Target, a redoxin domain-containing protein (possibly one domain of it): MTQREIDSYVLTRKDVPGDKISTMAGRTTDGTEMPVTLSTGNLPRISPKGCQHVYENAQHGSAYRQYALADDLLSGRDNVEVALIAYRPADAPKVLADLQAALPRCTAYAGPVDMTEGFEHLQVLPDPHLGDQAVEYGIVEKIDDQEGTLRAPFHFLVVRKGSVIAWFMAQGFPGEAAVLPVDVINAQLAKLP

Starting binder, a 94-residue minibinder: MEAVEKIIKVFEDYGYELINLNKSSKRYVRMVFLKDTNPSVKVTIFLPKGKLSEEPVLVKFEANINGFFFQTSAFAKKVKTLEELLDFLREKLS

A model of the two together, with the target as the first chain:
Amino acid sequence: MTQREIDSYVLTRKDVPGDKISTMAGRTTDGTEMPVTLSTGNLPRISPKGCQHVYENAQHGSAYRQYALADDLLSGRDNVEVALIAYRPADAPKVLADLQAALPRCTAYAGPVDMTEGFEHLQVLPDPHLGDQAVEYGIVEKIDDQEGTLRAPFHFLVVRKGSVIAWFMAQGFPGEAAVLPVDVINAQLAKLP
Amino acid sequence: MEAVEKIIKVFEDYGYELINLNKSSKRYVRMVFLKDTNPSVKVTIFLPKGKLSEEPVLVKFEANINGFFFQTSAFAKKVKTLEELLDFLREKLS
Repeated sequence: MTQREIDSYVLTRKDVPGDKISTMAGRTTDGTEMPVTLSTGNLPRISPKGCQHVYENAQHGSAYRQYALADDLLSGRDNVEVALIAYRPADAPKVLADLQAALPRCTAYAGPVDMTEGFEHLQVLPDPHLGDQAVEYGIVEKIDDQEGTLRAPFHFLVVRKGSVIAWFMAQGFPGEAAVLPVDVINAQLAKLP
Repeated sequence: MEAVEKIIKVFEDYGYELINLNKSSKRYVRMVFLKDTNPSVKVTIFLPKGKLSEEPVLVKFEANINGFFFQTSAFAKKVKTLEELLDFLREKLS
């Protein structure tokens, strides 16, 4: 699958009329558009190392586009980001399988930077029965600093449809649930081959 | 609200685009900013609706590394005034 084909699957305002779509450039360190087949050598480190699979498998695709939904109408949506990643046909099922195997072992882990940030309370949710294969989970980001501690919930849904994986992320408010809107999920999956 | 508008202006002066503004929480306003630099930077702010001296503002910086955003720094900051917050943000954005 080509980069142009992946880009054509990005949601538009016609698909989600209440939202503005902001595409996010994936760039290499020299500012060029990133080929998704980059090695894992540049990924931030996560402790314990067994939890690195949350990030590593997303990096092995052949084409990639990320976008965010911005709310022009004050709809009250959580911050929603989507990443579409094309794989070789044999690799996409393995990416989901490896993620599913890793998540139960990664109920808490340290973030990729030197801060007091951590991730905790990872909870794998029931199979959502979406696409060909899916994983859904919640996690809480904990940020400690001198003057306060904040806990921000995230909700992830990862869906494989053929050789394409869609990553959905919602970031909620501290002390509230993060909610992935069903209309966004359904609209995106309907556009995938 | 006046604080949100002033924060947005600070970020725009540093070349950021507002990509999410959500006021639905009783406790916080969330703002998400994107700057298409090398690497691209995303900044998330949780601004308390109450007194800034009693509730910290959360600011999270993320960089796009190989197509994914990873946190590079984060702050939880109590300030006495809005101008102290704006000065803090200008310092971190420079």

The site is mostly strands and loops, and the binder meets it largely with its own strands. Binder Tyr28 and Phe46 lie against target Phe173 and Pro174, while binder Phe68 and Phe70 cover a patch around target Leu43, Pro44, Tyr55 and Ala58. Salt bridges reach target Lys20, Asp78, Glu81 and Glu141.

Every structure and outcome here is a computer prediction, and none is a laboratory measurement. Each step makes one substitution in the reference, the best design so far.

Q: Binder proline 56, in a loop, only grazes target Glu147. If we change proline 56 to leucine, is the predicted hold on the target any different?

A: Yes, the variant is predicted to hold on better and becomes the reference. Leu56 packs against target Glu147 and Gly148. Elsewhere, binder Phe46 gains target Ala152, and binder Ser40 hydrogen-bonds to the backbone of target Ala25. Leucine's longer reach probably lets it cover a loop that proline hardly meets.

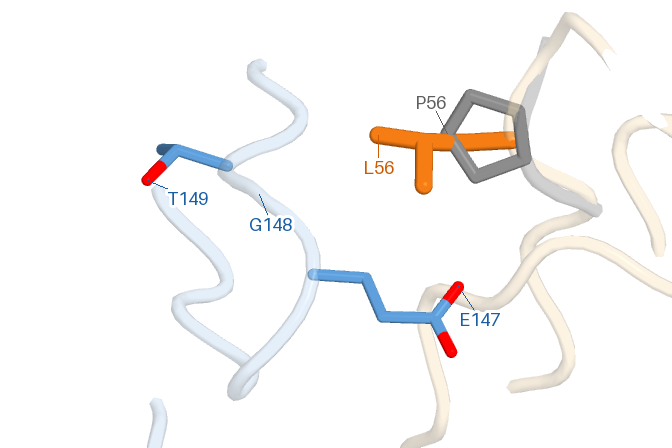
Proline 56 to leucine beside target Glu147, Gly148 and Thr149, with the old side chain gray, the new one orange and target residues blue. Each close-up shows one of several predicted models, with close polar atoms joined by dashes; the text goes by what most predictions agree on, which may be fewer bonds.

Q: Binder asparagine 20, on the first strand, rests on target Asn79 and hydrogen-bonds to the backbone of Arg77. What is the predicted verdict on asparagine 20 to lysine?

A: Detrimental, so the reference stays. Lys20 keeps target Asn79 but bonds to the backbones of Leu69 and Asp78 instead, and binder Asn22 loses target Gly76. A short, neutral amide may fit this loop better than a long, charged chain.

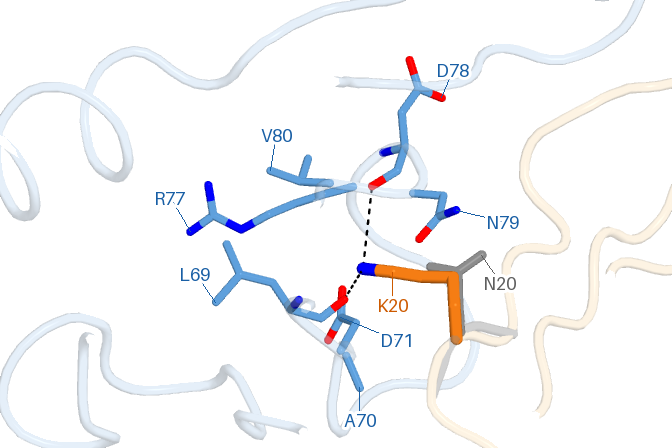
Asparagine 20 to lysine near target Leu69, Arg77, Asp78 and Asn79.

Q: Binder leucine 34, on the second strand, lies against target Met24. Is leucine 34 to methionine expected to engage the target more strongly?

A: No, about as strongly in the prediction, and leucine stays. Met34 makes the same contact, suggesting that either hydrophobic chain serves.

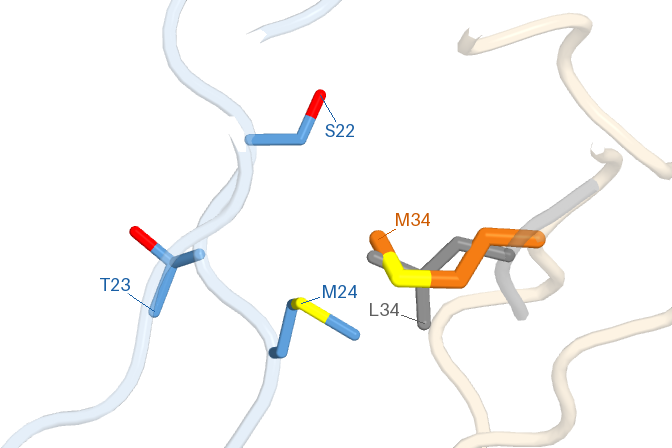
Leucine 34 to methionine beside target Ser22, Thr23 and Met24.

Q: Binder isoleucine 19, on the first strand, brushes target Ser22, Met24, Ala68, Leu69, Ala70 and Asn79. Is isoleucine 19 to leucine predicted to strengthen binding?

A: No, it is modelled as neutral and is not kept. Leu19 still skims target Ser22, Met24 and Ala70. With such light contact, the position of the branch seems to matter little.

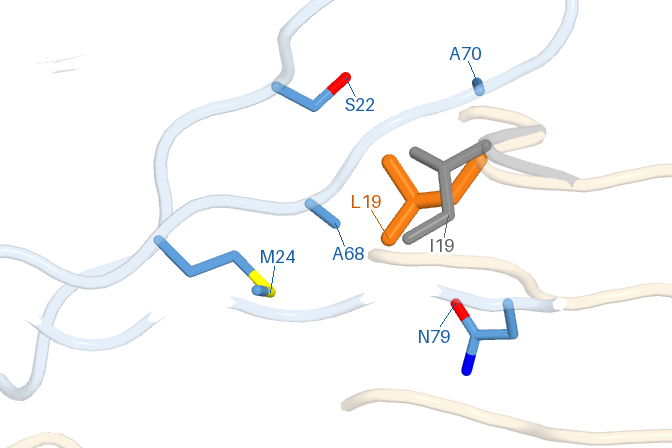
Isoleucine 19 to leucine near target Ser22, Met24, Ala68, Ala70 and Asn79.

Q: Binder leucine 56 covers target Glu147 and Gly148. With leucine 56 to glycine, can the variant out-bind the reference in the model?

A: No, it is predicted to fall short, and leucine stays. Gly56 has no lasting target contact, and binder Phe46 loses target Ala152. Leucine now leads both proline and glycine, which suggests that side-chain reach matters more than simply freeing the loop from proline.

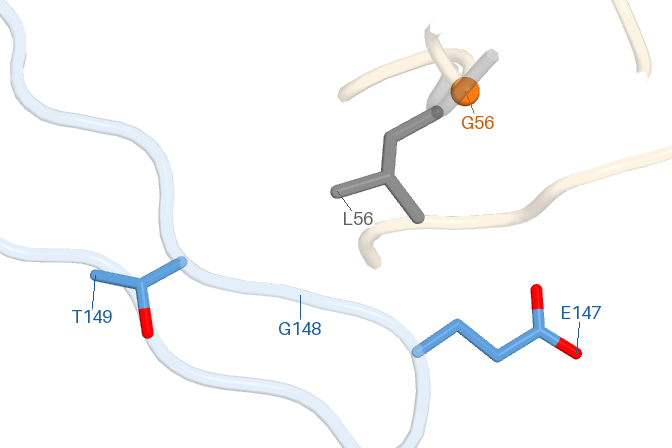
Leucine 56 to glycine beside target Glu147, Gly148 and Thr149.

Q: Binder lysine 78, in a loop, hydrogen-bonds through its backbone to target Glu147. Is predicted binding gained or reduced with lysine 78 to glutamate?

A: Reduced, so lysine stays. The backbone bond survives, but binder Asn20 loses its bond to target Arg77 and binder Phe46 loses target Ala152. A plausible cause is repulsion from the acidic target loop holding Asp145 and Glu147.

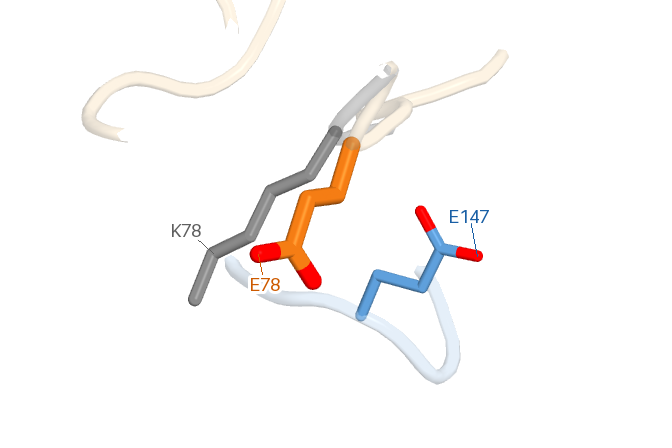
Lysine 78 to glutamate beside target Glu147.

Q: In the reference, binder asparagine 66 sits in a loop with only glancing contact to target Met34 and His60. If we change asparagine 66 to threonine, does the modelled hold differ?

A: Not really; it is predicted to be much as before, and asparagine stays. Thr66 packs against target Leu43 and Gln59, while binder Asn20 loses its bond to target Arg77. The gain and loss may cancel.

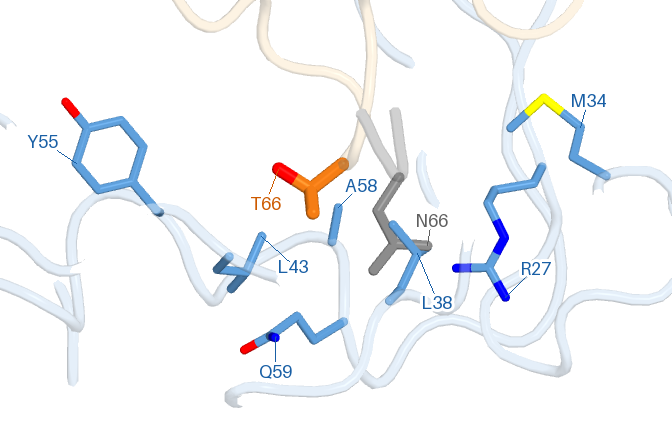
Asparagine 66 to threonine near target Met34, Leu43 and Gln59.

Q: Binder arginine 30, on the second strand, forms a salt bridge with target Asp78, hydrogen-bonds to the backbone of Gln171 and leans on Phe173. What is the predicted verdict on arginine 30 to methionine?

A: Beneficial, and this variant becomes the reference. Met30 gives up both polar links and packs against target Gly172 and Phe173, while binder Leu56 gains target Leu150. Stripping water from a charged group is costly, so a flexible, nonpolar chain may suit this aromatic surface better, even without the salt bridge.

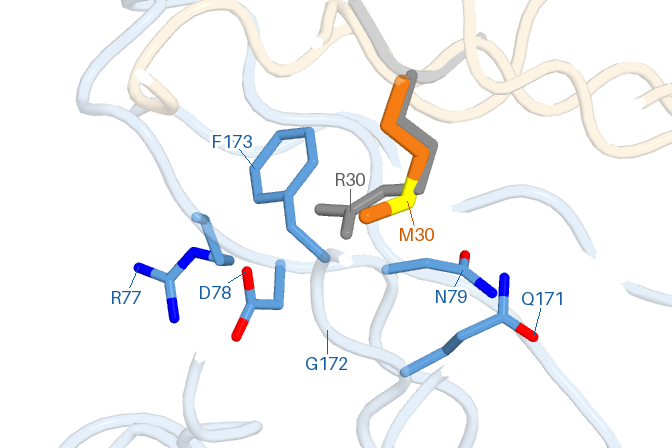
Arginine 30 to methionine near target Asp78, Gln171, Gly172 and Phe173.

Q: Binder alanine 76, on the fifth strand, makes a backbone hydrogen bond to target Asp145. Is alanine 76 to proline expected to engage the target more strongly?

A: No, about as strongly in the prediction, so alanine stays. Proline has no backbone NH, and the bond disappears. Its ring packs against target Ile143, Asp145 and Gly148, and binder Lys77 gains a salt bridge with target Glu147, which may compensate.

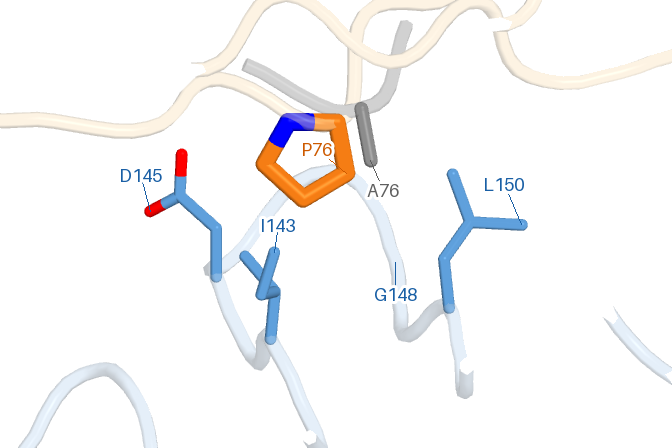
Alanine 76 to proline near target Ile143, Asp145, Gly148 and Leu150.

Q: Binder methionine 30 lies on target Gly172 and Phe173. Is methionine 30 to phenylalanine predicted to strengthen binding?

A: No, it is predicted to weaken binding greatly and is dropped. The binder shifts on the target, leaving Phe30 without a stable contact. Some new contacts form, but binder Glu17 loses its salt bridge with target Lys20, and binder Asn20 leaves target Asn79. The rigid ring probably cannot fit where methionine bends into place.

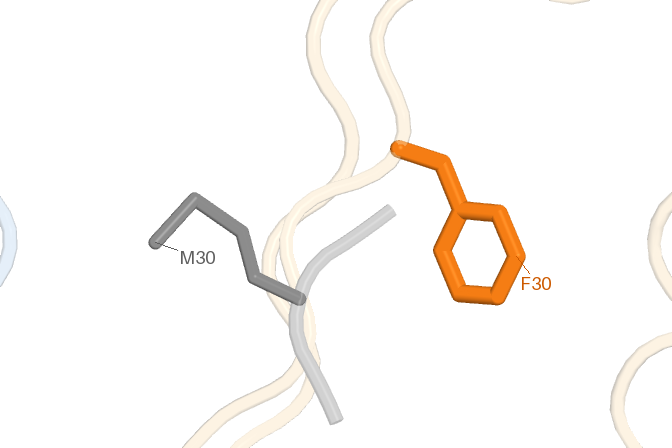
Methionine 30 to phenylalanine, with the old binder laid onto the new pose and no target residue near enough to draw.

Q: Starting again from binder Met30 against target Gly172 and Phe173, can methionine 30 to isoleucine out-bind the reference in the model?

A: No, it is predicted to fall short, and methionine stays. Ile30 keeps target Phe173 but misses Gly172, and binder Phe46 loses target Phe173. Being hydrophobic is apparently not enough: the position seems to prefer an uncharged chain that is also long and unbranched.

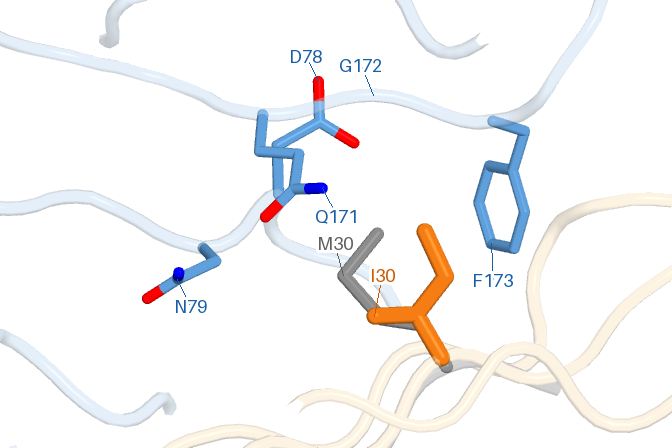
Methionine 30 to isoleucine near target Gln171, Gly172 and Phe173.

Q: Binder threonine 72, on the fifth strand, has no consistent contact with the target. Is predicted binding gained or reduced with threonine 72 to isoleucine?

A: Neither; it is essentially unchanged in the model, and threonine stays. Ile72 just grazes target Met115, probably burying too little surface to matter.

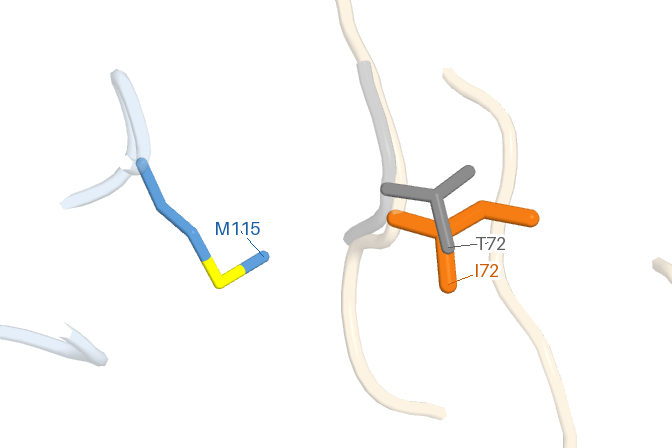
Threonine 72 to isoleucine beside target Met115.

Q: Binder lysine 60, on the fourth strand, lies along target Glu141, forms a salt bridge with it and hydrogen-bonds to Gln171. If we change lysine 60 to threonine, does the predicted hold differ?

A: Yes, the variant is predicted to lose some hold, so lysine stays. Thr60 only brushes target Ile143. It is uncharged and probably too short to reach either polar partner.

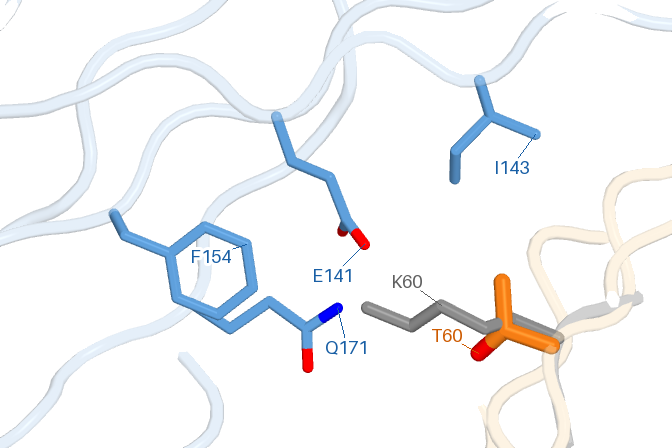
Lysine 60 to threonine near target Glu141, Ile143 and Gln171.

Q: Binder glutamine 71, on the fifth strand, hydrogen-bonds to target Thr116. It also rests on target Glu117 and bonds to it through the backbone. What is the predicted verdict on glutamine 71 to valine?

A: Beneficial, making this variant the reference. Val71 loses both hydrogen bonds but keeps its packing on target Glu117 and adds Val113. Valine favors strands, and its compact nonpolar surface may be worth more here than bonds that water can also supply.

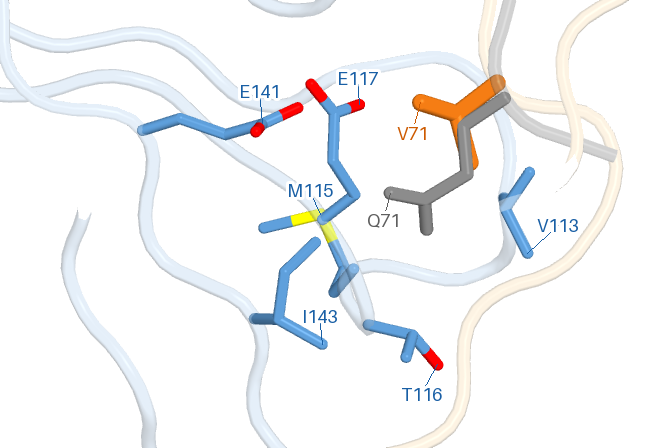
Glutamine 71 to valine near target Val113, Thr116 and Glu117.

Q: Binder alanine 76 still has its backbone bond to target Asp145. Is alanine 76 to leucine expected to engage the target more strongly?

A: No, about as strongly in the prediction, and alanine stays. Leu76 keeps the bond and packs against target Ile143, Asp145, Gly148, Thr149 and Leu150. However, binder Phe46 loses target Phe173, and binder Lys78 loses its backbone bond to target Glu147. As with proline, the local gain may be offset by losses.

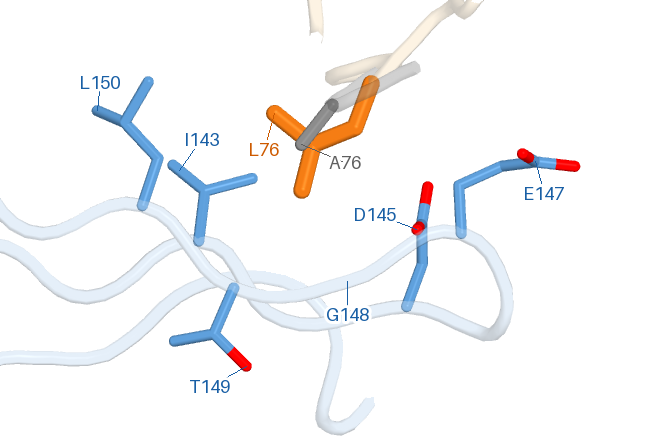
Alanine 76 to leucine near target Ile143, Asp145, Gly148, Thr149 and Leu150.

The best design carries proline 56 to leucine, arginine 30 to methionine and glutamine 71 to valine. Its interface is modelled with confidence, and it is predicted to bind far better than the starting binder.

Final binder: MEAVEKIIKVFEDYGYELINLNKSSKRYVMMVFLKDTNPSVKVTIFLPKGKLSEELVLVKFEANINGFFFVTSAFAKKVKTLEELLDFLREKLS

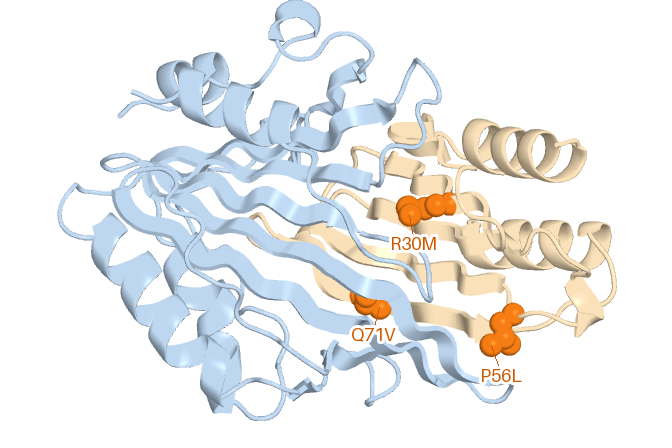
The final complex, with the target pale blue, the binder pale orange and side chains that differ from the start as orange spheres.

For this target, the predictions favor well-fitted nonpolar side chains at three binder positions: flexible methionine at 30 against target Gly172 and Phe173, leucine at 56 over target Glu147, Gly148 and Leu150, and compact valine at 71 beside target Val113. Binder aromatics Tyr28, Phe46, Phe68 and Phe70 provide broad packing in the model, though none was varied.

The predictions also favor keeping certain polar binder residues: a long, positive lysine at 60 for target Glu141, a short amide at 20 by target Asn79, and lysine over glutamate at 78 near target Glu147. They argue against phenylalanine or isoleucine at 30, glycine at 56, lysine at 20 and threonine at 60. Binder positions 19, 34, 66, 72 and 76 tolerate the substitutions tried without predicted gain, so added contact alone is a poor guide to a better design.